# An antibody Fv against PolC from Flavonifractor plautii

The starting design is an antibody Fv modelled against a segment of PolC-type DNA polymerase III from Flavonifractor plautii.

Target: MTTLEVCYEFYLRGFHFDTISIYESEATKFKVTENGLLPPFTAVHGLGETAAIDTVEKRKKKTFISIEEFSMCCNKLSKTHIEQLKKLGAFAGMAETSQITLF

Starting design: VH: EVQLVESGGGLVQPGGSLRLSCATSGYDFDLYYTHWVRQAPGKGLEWVASIKVHIEKTNYNQRFKGRFTISLDKSKRTAYLQMNSLRAEDTAVYYCASSLHRYFLYWGQGTLVTVSS VL: DIQMTQSPSSLSASVGDRVTITCRASQSLSENLNRYLHWYQQKPGKAPKVLISYIASLQSGVPSRFSGSGSGTDFTLTISSLQPEDFATYYCQHSWNGLNTFGQGTKVEIK

A model of the two together, with the target as the first chain:
Amino acid sequence: MTTLEVCYEFYLRGFHFDTISIYESEATKFKVTENGLLPPFTAVHGLGETAAIDTVEKRKKKTFISIEEFSMCCNKLSKTHIEQLKKLGAFAGMAETSQITLF
Amino acid sequence: EVQLVESGGGLVQPGGSLRLSCATSGYDFDLYYTHWVRQAPGKGLEWVASIKVHIEKTNYNQRFKGRFTISLDKSKRTAYLQMNSLRAEDTAVYYCASSLHRYFLYWGQGTLVTVSS
Amino acid sequence: DIQMTQSPSSLSASVGDRVTITCRASQSLSENLNRYLHWYQQKPGKAPKVLISYIASLQSGVPSRFSGSGSGTDFTLTISSLQPEDFATYYCQHSWNGLNTFGQGTKVEIK
Repeated sequence: MTTLEVCYEFYLRGFHFDTISIYESEATKFKVTENGLLPPFTAVHGLGETAAIDTVEKRKKKTFISIEEFSMCCNKLSKTHIEQLKKLGAFAGMAETSQITLF
Repeated sequence: EVQLVESGGGLVQPGGSLRLSCATSGYDFDLYYTHWVRQAPGKGLEWVASIKVHIEKTNYNQRFKGRFTISLDKSKRTAYLQMNSLRAEDTAVYYCASSLHRYFLYWGQGTLVTVSS
Repeated sequence: DIQMTQSPSSLSASVGDRVTITCRASQSLSENLNRYLHWYQQKPGKAPKVLISYIASLQSGVPSRFSGSGSGTDFTLTISSLQPEDFATYYCQHSWNGLNTFGQGTKVEIK
């Protein structure tokens, strides 16, 4: 069953999409949750399978203090990917940095 | 600027009903969950109910045994809490809150509900 | 449902002290349940505000002296050097399967 066929079947069953989450989204597969159908990291435009898998593996080992730490640890994600994740609400109020801003 | 403004609190007799409103602005109401959280005087926080706005999916704290109903008016970006069969123990400040990822990111100021003879 | 129990219920501390507040879940069904633990600060007469999400993720505008940790059923909020503005009540919150549970709160008072 292709990814398109799976998405179509879920849509016909009345499932709604949830917001992509740095802690809950899978690398490549949509996840059925109590909150709806959770998009994978590969649903982000230009975010490939290798980067998505690396991100999921990195998050298994730690919880990130800030967006900056997430970006540094998940180093296969580009600055563009980080900005896309911000726009999609993946970080939702999370601090940009843990350091005191000098500017 | 994000705002959640609760209204509709007041004094009501035991067995009565009251409807609270939460008017929201400054964020994408449809993408967020809206929640009601209450706090009895001198007590802790207690989650009451949630609704995922764009799909209107609801979840309830079973402690209230169906007495409370959360609902929406999407055109007004407003959530409601209908409270029926009120008891003295329901006396509390009722907060409206919103979340995107399982935690309550935005909060209103709260509205006081007093259930007393 | 998962219940959250905080300890202590209250504590007295001085400015500059290291403060640790704990939150215990009644059970842990999987490693994923550990992630859904969040911390809030509430000052008298004010709404709560979120400090830390998903165990350790700092919220915007929250000073780095606040930190969270934990796994399994045991979670902690630590204030590394207590400041005058940190005297407040702190709550943990867990979210699973569309349900939300708060701990009973920990009041931090000036000594």

Binder residues are marked HC (heavy chain) or LC (light chain), and unmarked residues belong to the target. Numbering is sequential along each chain, without an antibody scheme. All structures and effects here are a structural model's predictions, plausible but unverified by experiment.

The Fv sits mostly on target loops. CDR-H1 and CDR-H2 meet H16, D18, E34 and N35, while CDR-H3 reaches T19, S21, E24 and G89. CDR-L2 lies along Y23, T63 to I65 and G93 to A95. Each trial is compared with the baseline, the best design so far.

## CDR-L2 and its heavy-chain partners

Trial 1 is LC S60N, replacing a serine whose backbone hydrogen-bonds to that of G93. In the model, it appears to have no effect on binding, so the baseline stays. Asparagine makes the same bond, which needs no particular side chain.

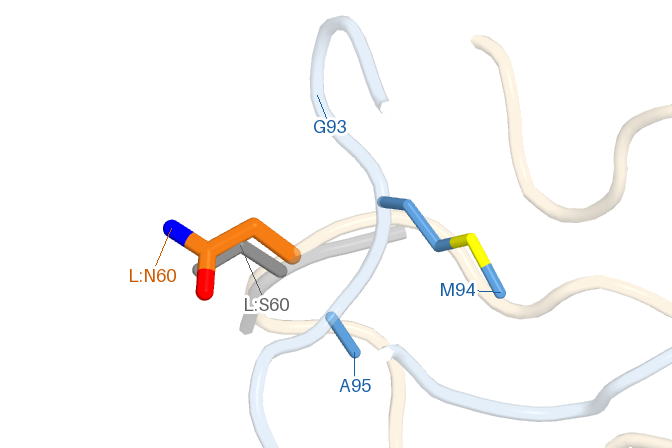
LC S60N near G93, M94 and A95, with the old side chain gray, the new one orange and target residues blue. Only one of the repeated predictions is pictured each time, with dashes for its possible hydrogen bonds; a bond that most other predictions lack is treated as absent in the text.

Trial 2 pairs LC S60M, at the same G93 contact, with LC N97T, where the backbone bonds to E34. I'd call the pair neutral for predicted binding, and neither is kept. Methionine retains the G93 bond, threonine only grazes E34, and HC I55 picks up N35. The LC N97 bond seems dispensable.

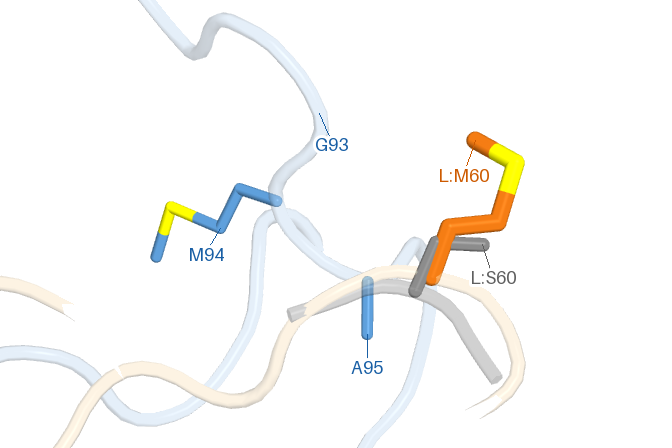
LC S60M beside G93, M94 and A95.

Trial 3 combines HC I55T and LC Y54F. The isoleucine rests on H16; the tyrosine lies against Y23 and hydrogen-bonds to E24. In this variant, the modelled interaction is weakened, and the baseline stands. Both new residues keep the packing, but phenylalanine has no hydroxyl for E24. That is a plausible cost, though HC L100 and HC L105 also slip from G89 and G93.

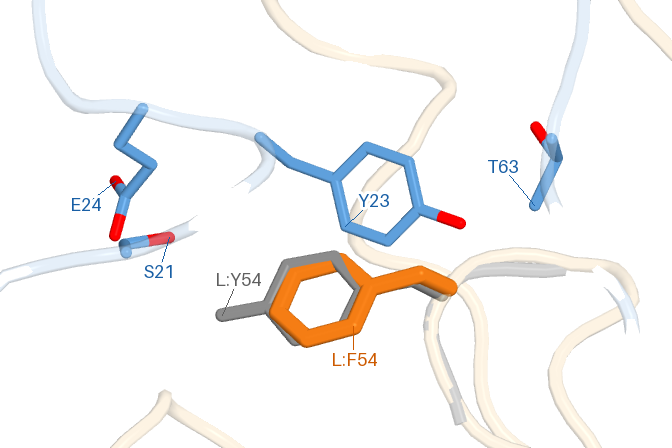
LC Y54F among S21, Y23, E24 and T63.

Trial 4 makes HC R102Q and LC S57T. The arginine forms salt bridges with E24 and E34; the serine bonds to Y23 and the F64 backbone and touches M94. With this pair, predicted binding weakens sharply, and both are dropped. Threonine preserves the serine's bonds, while glutamine finds no lasting contact and LC Y54 loses E24. The missing positive charge is the likelier cause, although threonine's extra bulk may contribute.

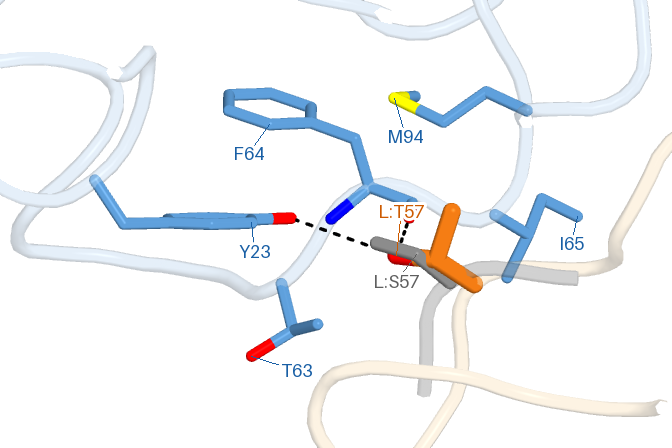
LC S57T with Y23, T63, F64, I65 and M94.

## CDR-H1 at E34 and N35

Trial 5 is HC Y33K, replacing a ring that leans on N35 and hydrogen-bonds to it. Compared with the baseline, it is predicted to enhance affinity, and it becomes the new baseline. Lysine keeps the N35 bond. HC K52 shifts from D18 to N35, and HC R102 gains a salt bridge to D18. Added positive charge probably suits this acidic patch, even without a direct salt bridge from the new lysine.

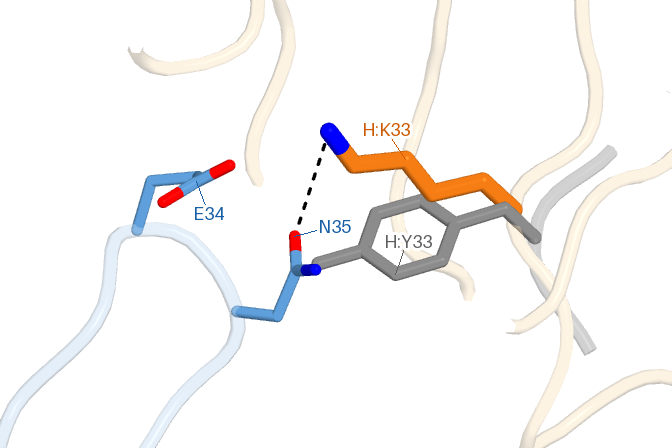
HC Y33K next to E34 and N35.

## The loops around I65 and A92 to A95

Trial 6 joins HC Y103D to LC S60R. In the baseline, the tyrosine bonds to the A92 backbone and the serine to the G93 backbone. The pair appears to impair modelled binding and is set aside. Arginine retains the G93 bond, but aspartate makes no stable contact, and the link from LC Y54 to E24 disappears. Given the earlier tolerance at LC 60, I suspect the lost tyrosine.

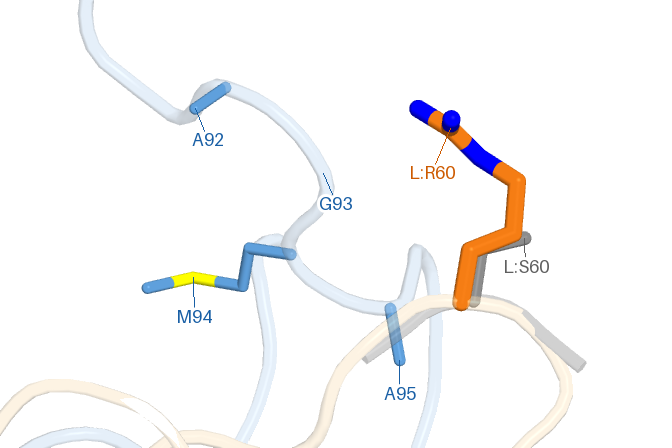
LC S60R alongside A92, G93, M94 and A95.

Trial 7 makes HC L105H and LC L58E. The HC leucine only brushes A92 and G93; the LC leucine packs against I65 and pairs its backbone with I65 and A95. I'd call this a loser for predicted binding, leaving the baseline unchanged. Histidine reaches A92, and glutamate keeps the backbone bonds and adds one to S98. However, the I65 packing goes, as do CDR-H3 contacts with D18 and G89 and the bond to A92. New polar contacts apparently fail to compensate.

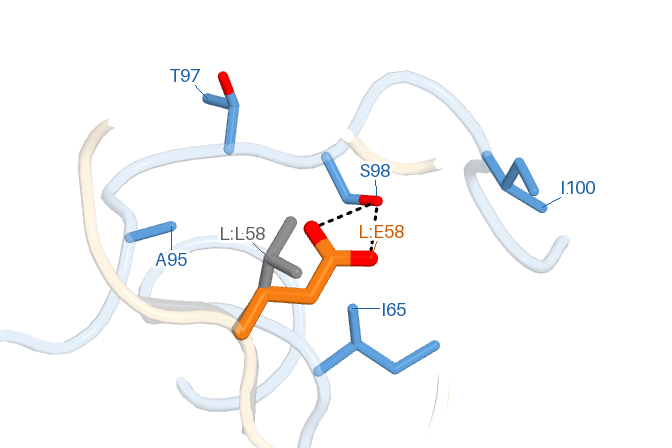
LC L58E near I65, A95 and S98.

Trial 8 pairs LC I55V, at a position with no lasting target contact, with LC S60K at the G93 backbone bond. The computed interaction is preserved, and the baseline stays. Valine remains clear of the target and lysine keeps the bond, again suggesting that the backbone does the work at LC 60.

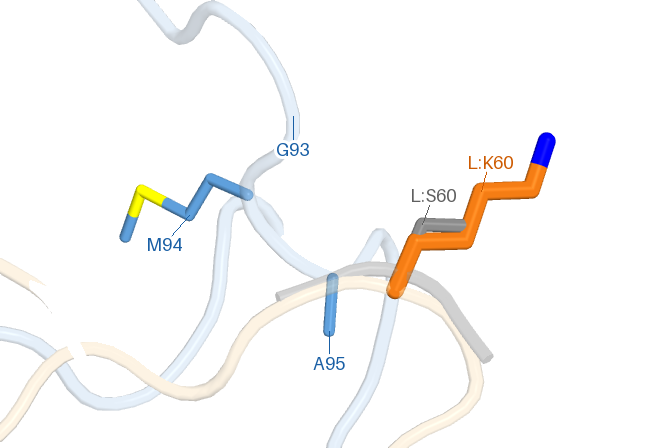
LC S60K beside G93, M94 and A95.

## The binder loops around H16 and Y23

Trial 9 combines HC I55W, where isoleucine touches H16, with LC S57D, where serine bonds to Y23 and F64. With these replacements, predicted binding weakens greatly, and both are discarded. The model cannot place the Fv reliably, so there are no new contacts to read. Tryptophan's bulk or aspartate's charge near the F64 backbone could be responsible.

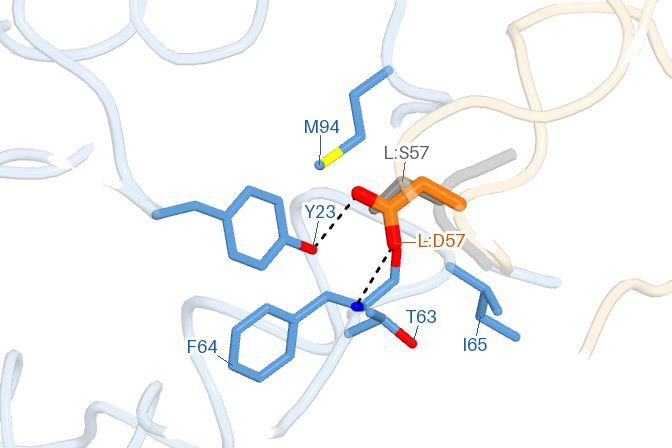
LC S57D with Y23, T63, F64, I65 and M94.

Trial 10 is LC E31D, at a CDR-L1 glutamate with no consistent target contact. It is predicted to preserve affinity and is not carried forward. Aspartate also stays off the target, so shortening this acid presumably changes little.

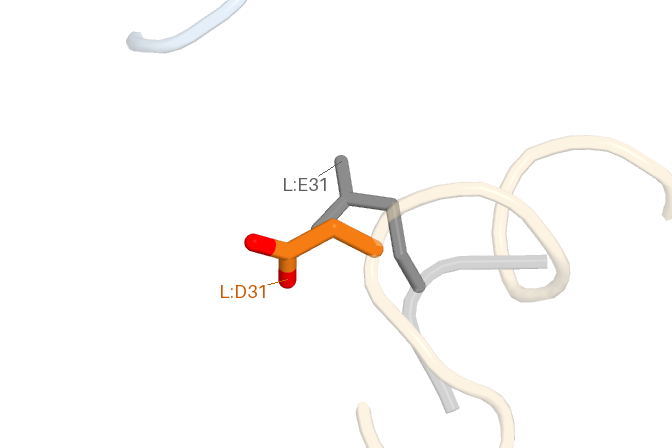
LC E31D, with no target residue close enough to draw.

Trial 11 is LC S57P alone, replacing the serine that bonds to Y23 and the F64 backbone. It appears to impair modelled binding severely, so serine stays. Proline touches Y23, T63, F64, I65 and M94 but makes neither hydrogen bond. It lacks both a hydroxyl and a backbone NH, and it restricts the loop; broader packing seems a poor substitute.

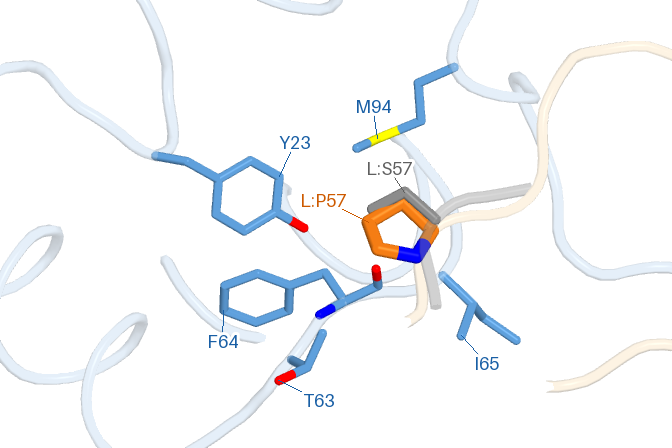
LC S57P among Y23, T63, F64, I65 and M94.

## CDR-H3 and the neighboring CDR-L2

Trial 12 makes HC L100Q and HC R102H. The leucine rests on T19 and G89, and the arginine bridges D18, E24 and E34. I'd call the pair a loser for predicted binding, and neither is kept. Glutamine bonds to T19 but leaves G89. Histidine hydrogen-bonds to E24 without any salt bridge, and LC Y54 loses E24. Although HC K33 now reaches E34, a mostly neutral histidine probably serves this acidic cluster less well.

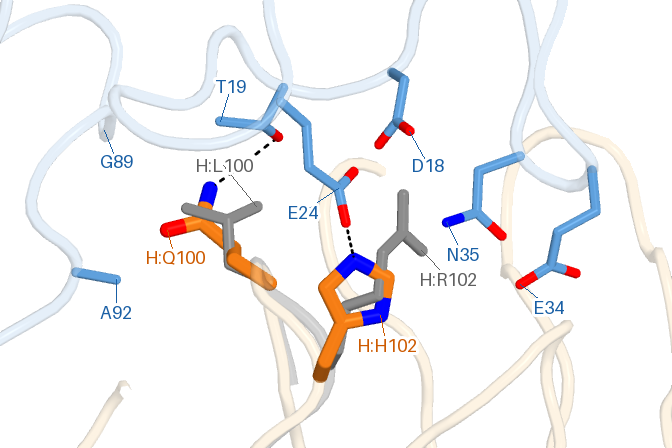
HC R102H and HC L100Q near D18, T19, E24, E34 and G89.

Trial 13 pairs HC Y103N, at the A92 backbone bond, with LC L58Y, at the leucine against I65. In this variant, the predicted interaction is greatly weakened, and the baseline stands. Asparagine hardly reaches A92. The new tyrosine keeps the backbone pairing but trades I65 packing for Q99. HC R102 and LC Y36 stop packing against E24, and LC Y54 loses its bond there, suggesting a disturbance well beyond either site.

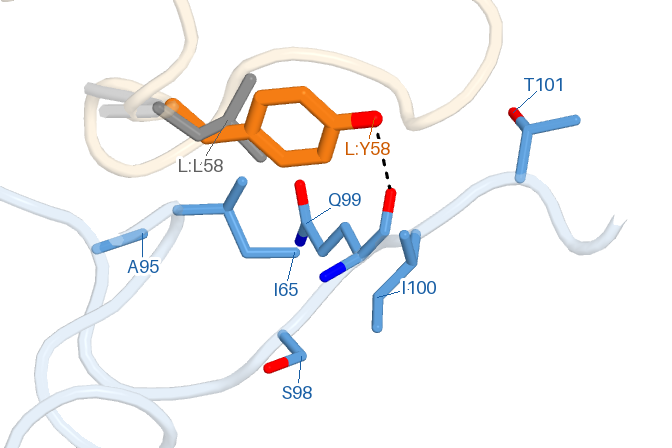
LC L58Y near I65, A95, S98 and Q99.

Trial 14 combines HC L100P, where leucine covers T19 and G89, with LC S60G at the G93 bond. With this pair, computed binding weakens sharply, and both are dropped. Glycine keeps its bond, while proline touches only A92. Lost packing and a constrained CDR-H3 are likely causes, though glycine could also loosen CDR-L2.

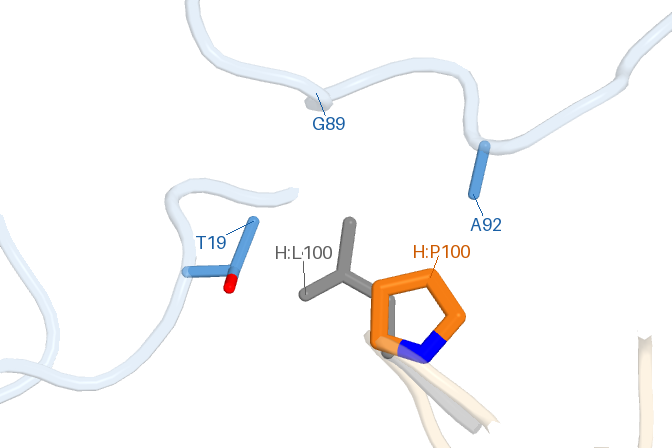
HC L100P with T19, G89 and A92.

## The rim near H16, F17 and G93

Trial 15 is HC H54A, removing a ring that lies against H16. It is predicted to preserve affinity, and the baseline stays. Alanine makes no persistent contact, so the ring seems to contribute little.

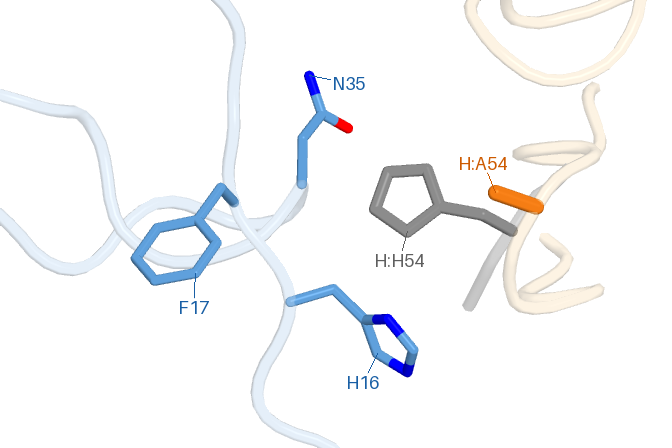
HC H54A near H16, F17 and N35.

Trial 16 makes HC L31Q and LC Q59L. The leucine has no stable target contact, and the glutamine only skims A92 to A95. The pair appears to improve modelled binding and becomes the baseline. HC Q31 hydrogen-bonds to T19 and the F17 backbone, while LC L59 settles against G93. HC K33 gains a salt bridge to E34 as HC R102 releases D18. An amide facing polar groups and a leucine on exposed glycine both make sense, but their shares cannot be separated.

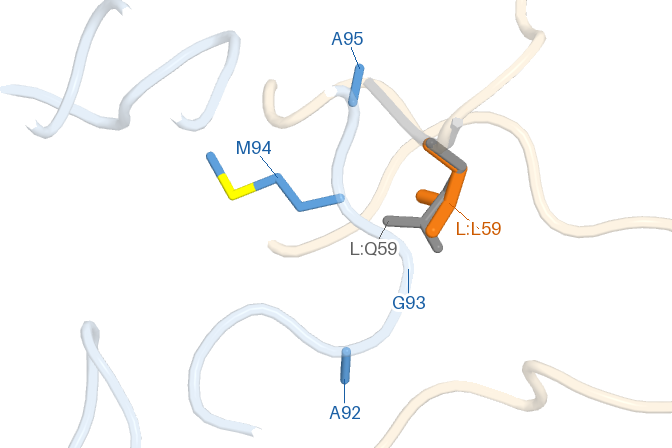
LC Q59L alongside A92, G93, M94 and A95.

Trial 17 revisits HC H54A, at the H16 contact, together with LC I55V, which lies off the target. I'd call this pair a winner for predicted binding, and both enter the baseline. Alanine now touches H16, valine still makes no contact, and HC H101 loses its packing on A92. The contacts do not explain the gain; both replacements appeared in neutral trials on the previous baseline, so context may matter.

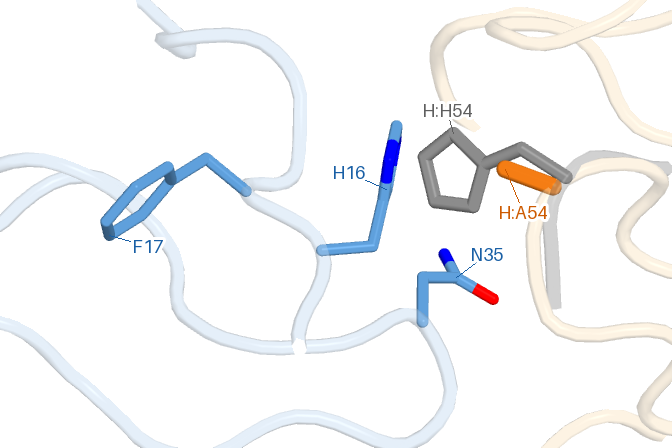
HC H54A beside H16, F17 and N35.

## CDR-H1 and CDR-H3 at N35 and A92

Trial 18 combines HC K33L and HC Y103F. The lysine bridges E34 and bonds to N35; the tyrosine bonds to the A92 backbone. In this variant, the modelled interaction is greatly weakened, and neither is kept. The new residues pack against N35 and A92 but cannot make those polar bonds, and HC K52 cedes D18 to HC R102. Nonpolar contact seems insufficient at one or both sites.

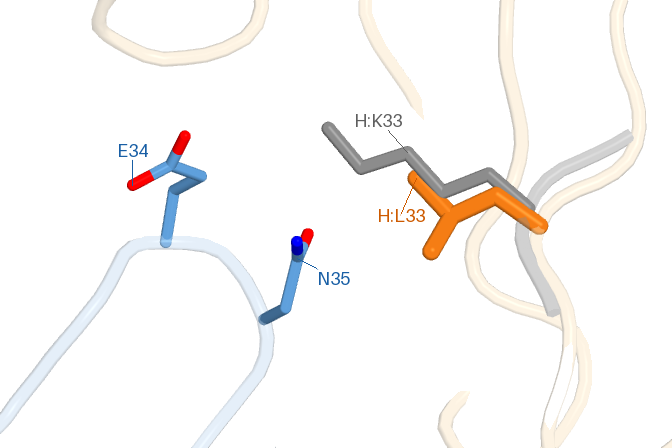
HC K33L next to E34 and N35.

## What the target wants

The best design is the trial 17 baseline, carrying HC L31Q, HC Y33K, HC H54A, LC I55V and LC Q59L. Its predicted binding is far better than the starting design's, and its interface is confidently modelled.

Final design: VH: EVQLVESGGGLVQPGGSLRLSCATSGYDFDQYKTHWVRQAPGKGLEWVASIKVAIEKTNYNQRFKGRFTISLDKSKRTAYLQMNSLRAEDTAVYYCASSLHRYFLYWGQGTLVTVSS VL: DIQMTQSPSSLSASVGDRVTITCRASQSLSENLNRYLHWYQQKPGKAPKVLISYVASLLSGVPSRFSGSGSGTDFTLTISSLQPEDFATYYCQHSWNGLNTFGQGTKVEIK

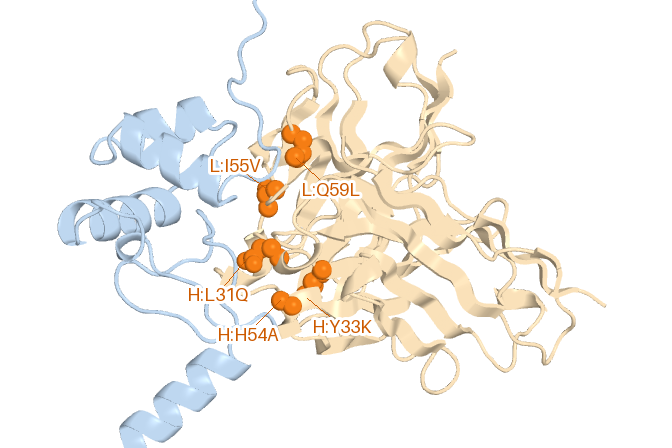
The final complex, with the target pale blue, the binder pale orange and side chains that differ from the start as orange spheres.

The predictions favor positive charge facing D18, E24 and E34, supplied by HC K33, HC K52 and HC R102. They favor hydrogen-bonding side chains at HC Q31 for F17 and T19, HC Y103 for A92, and LC Y54 for E24, plus a small serine at LC 57 for Y23 and F64. Leucines suit HC 100 against T19 and G89, LC 58 against I65, and LC 59 against G93. Much of this rests on paired replacements; the isolated evidence is clearest for lysine at HC 33 and against proline at LC 57.

LC 60 binds through its backbone and accepts asparagine, methionine or lysine, while HC 54 can be small. The predictions argue against neutralizing the basic residues, removing those tyrosine hydroxyls, placing proline at LC 57 or HC 100, or trading established hydrogen bonds for packing alone.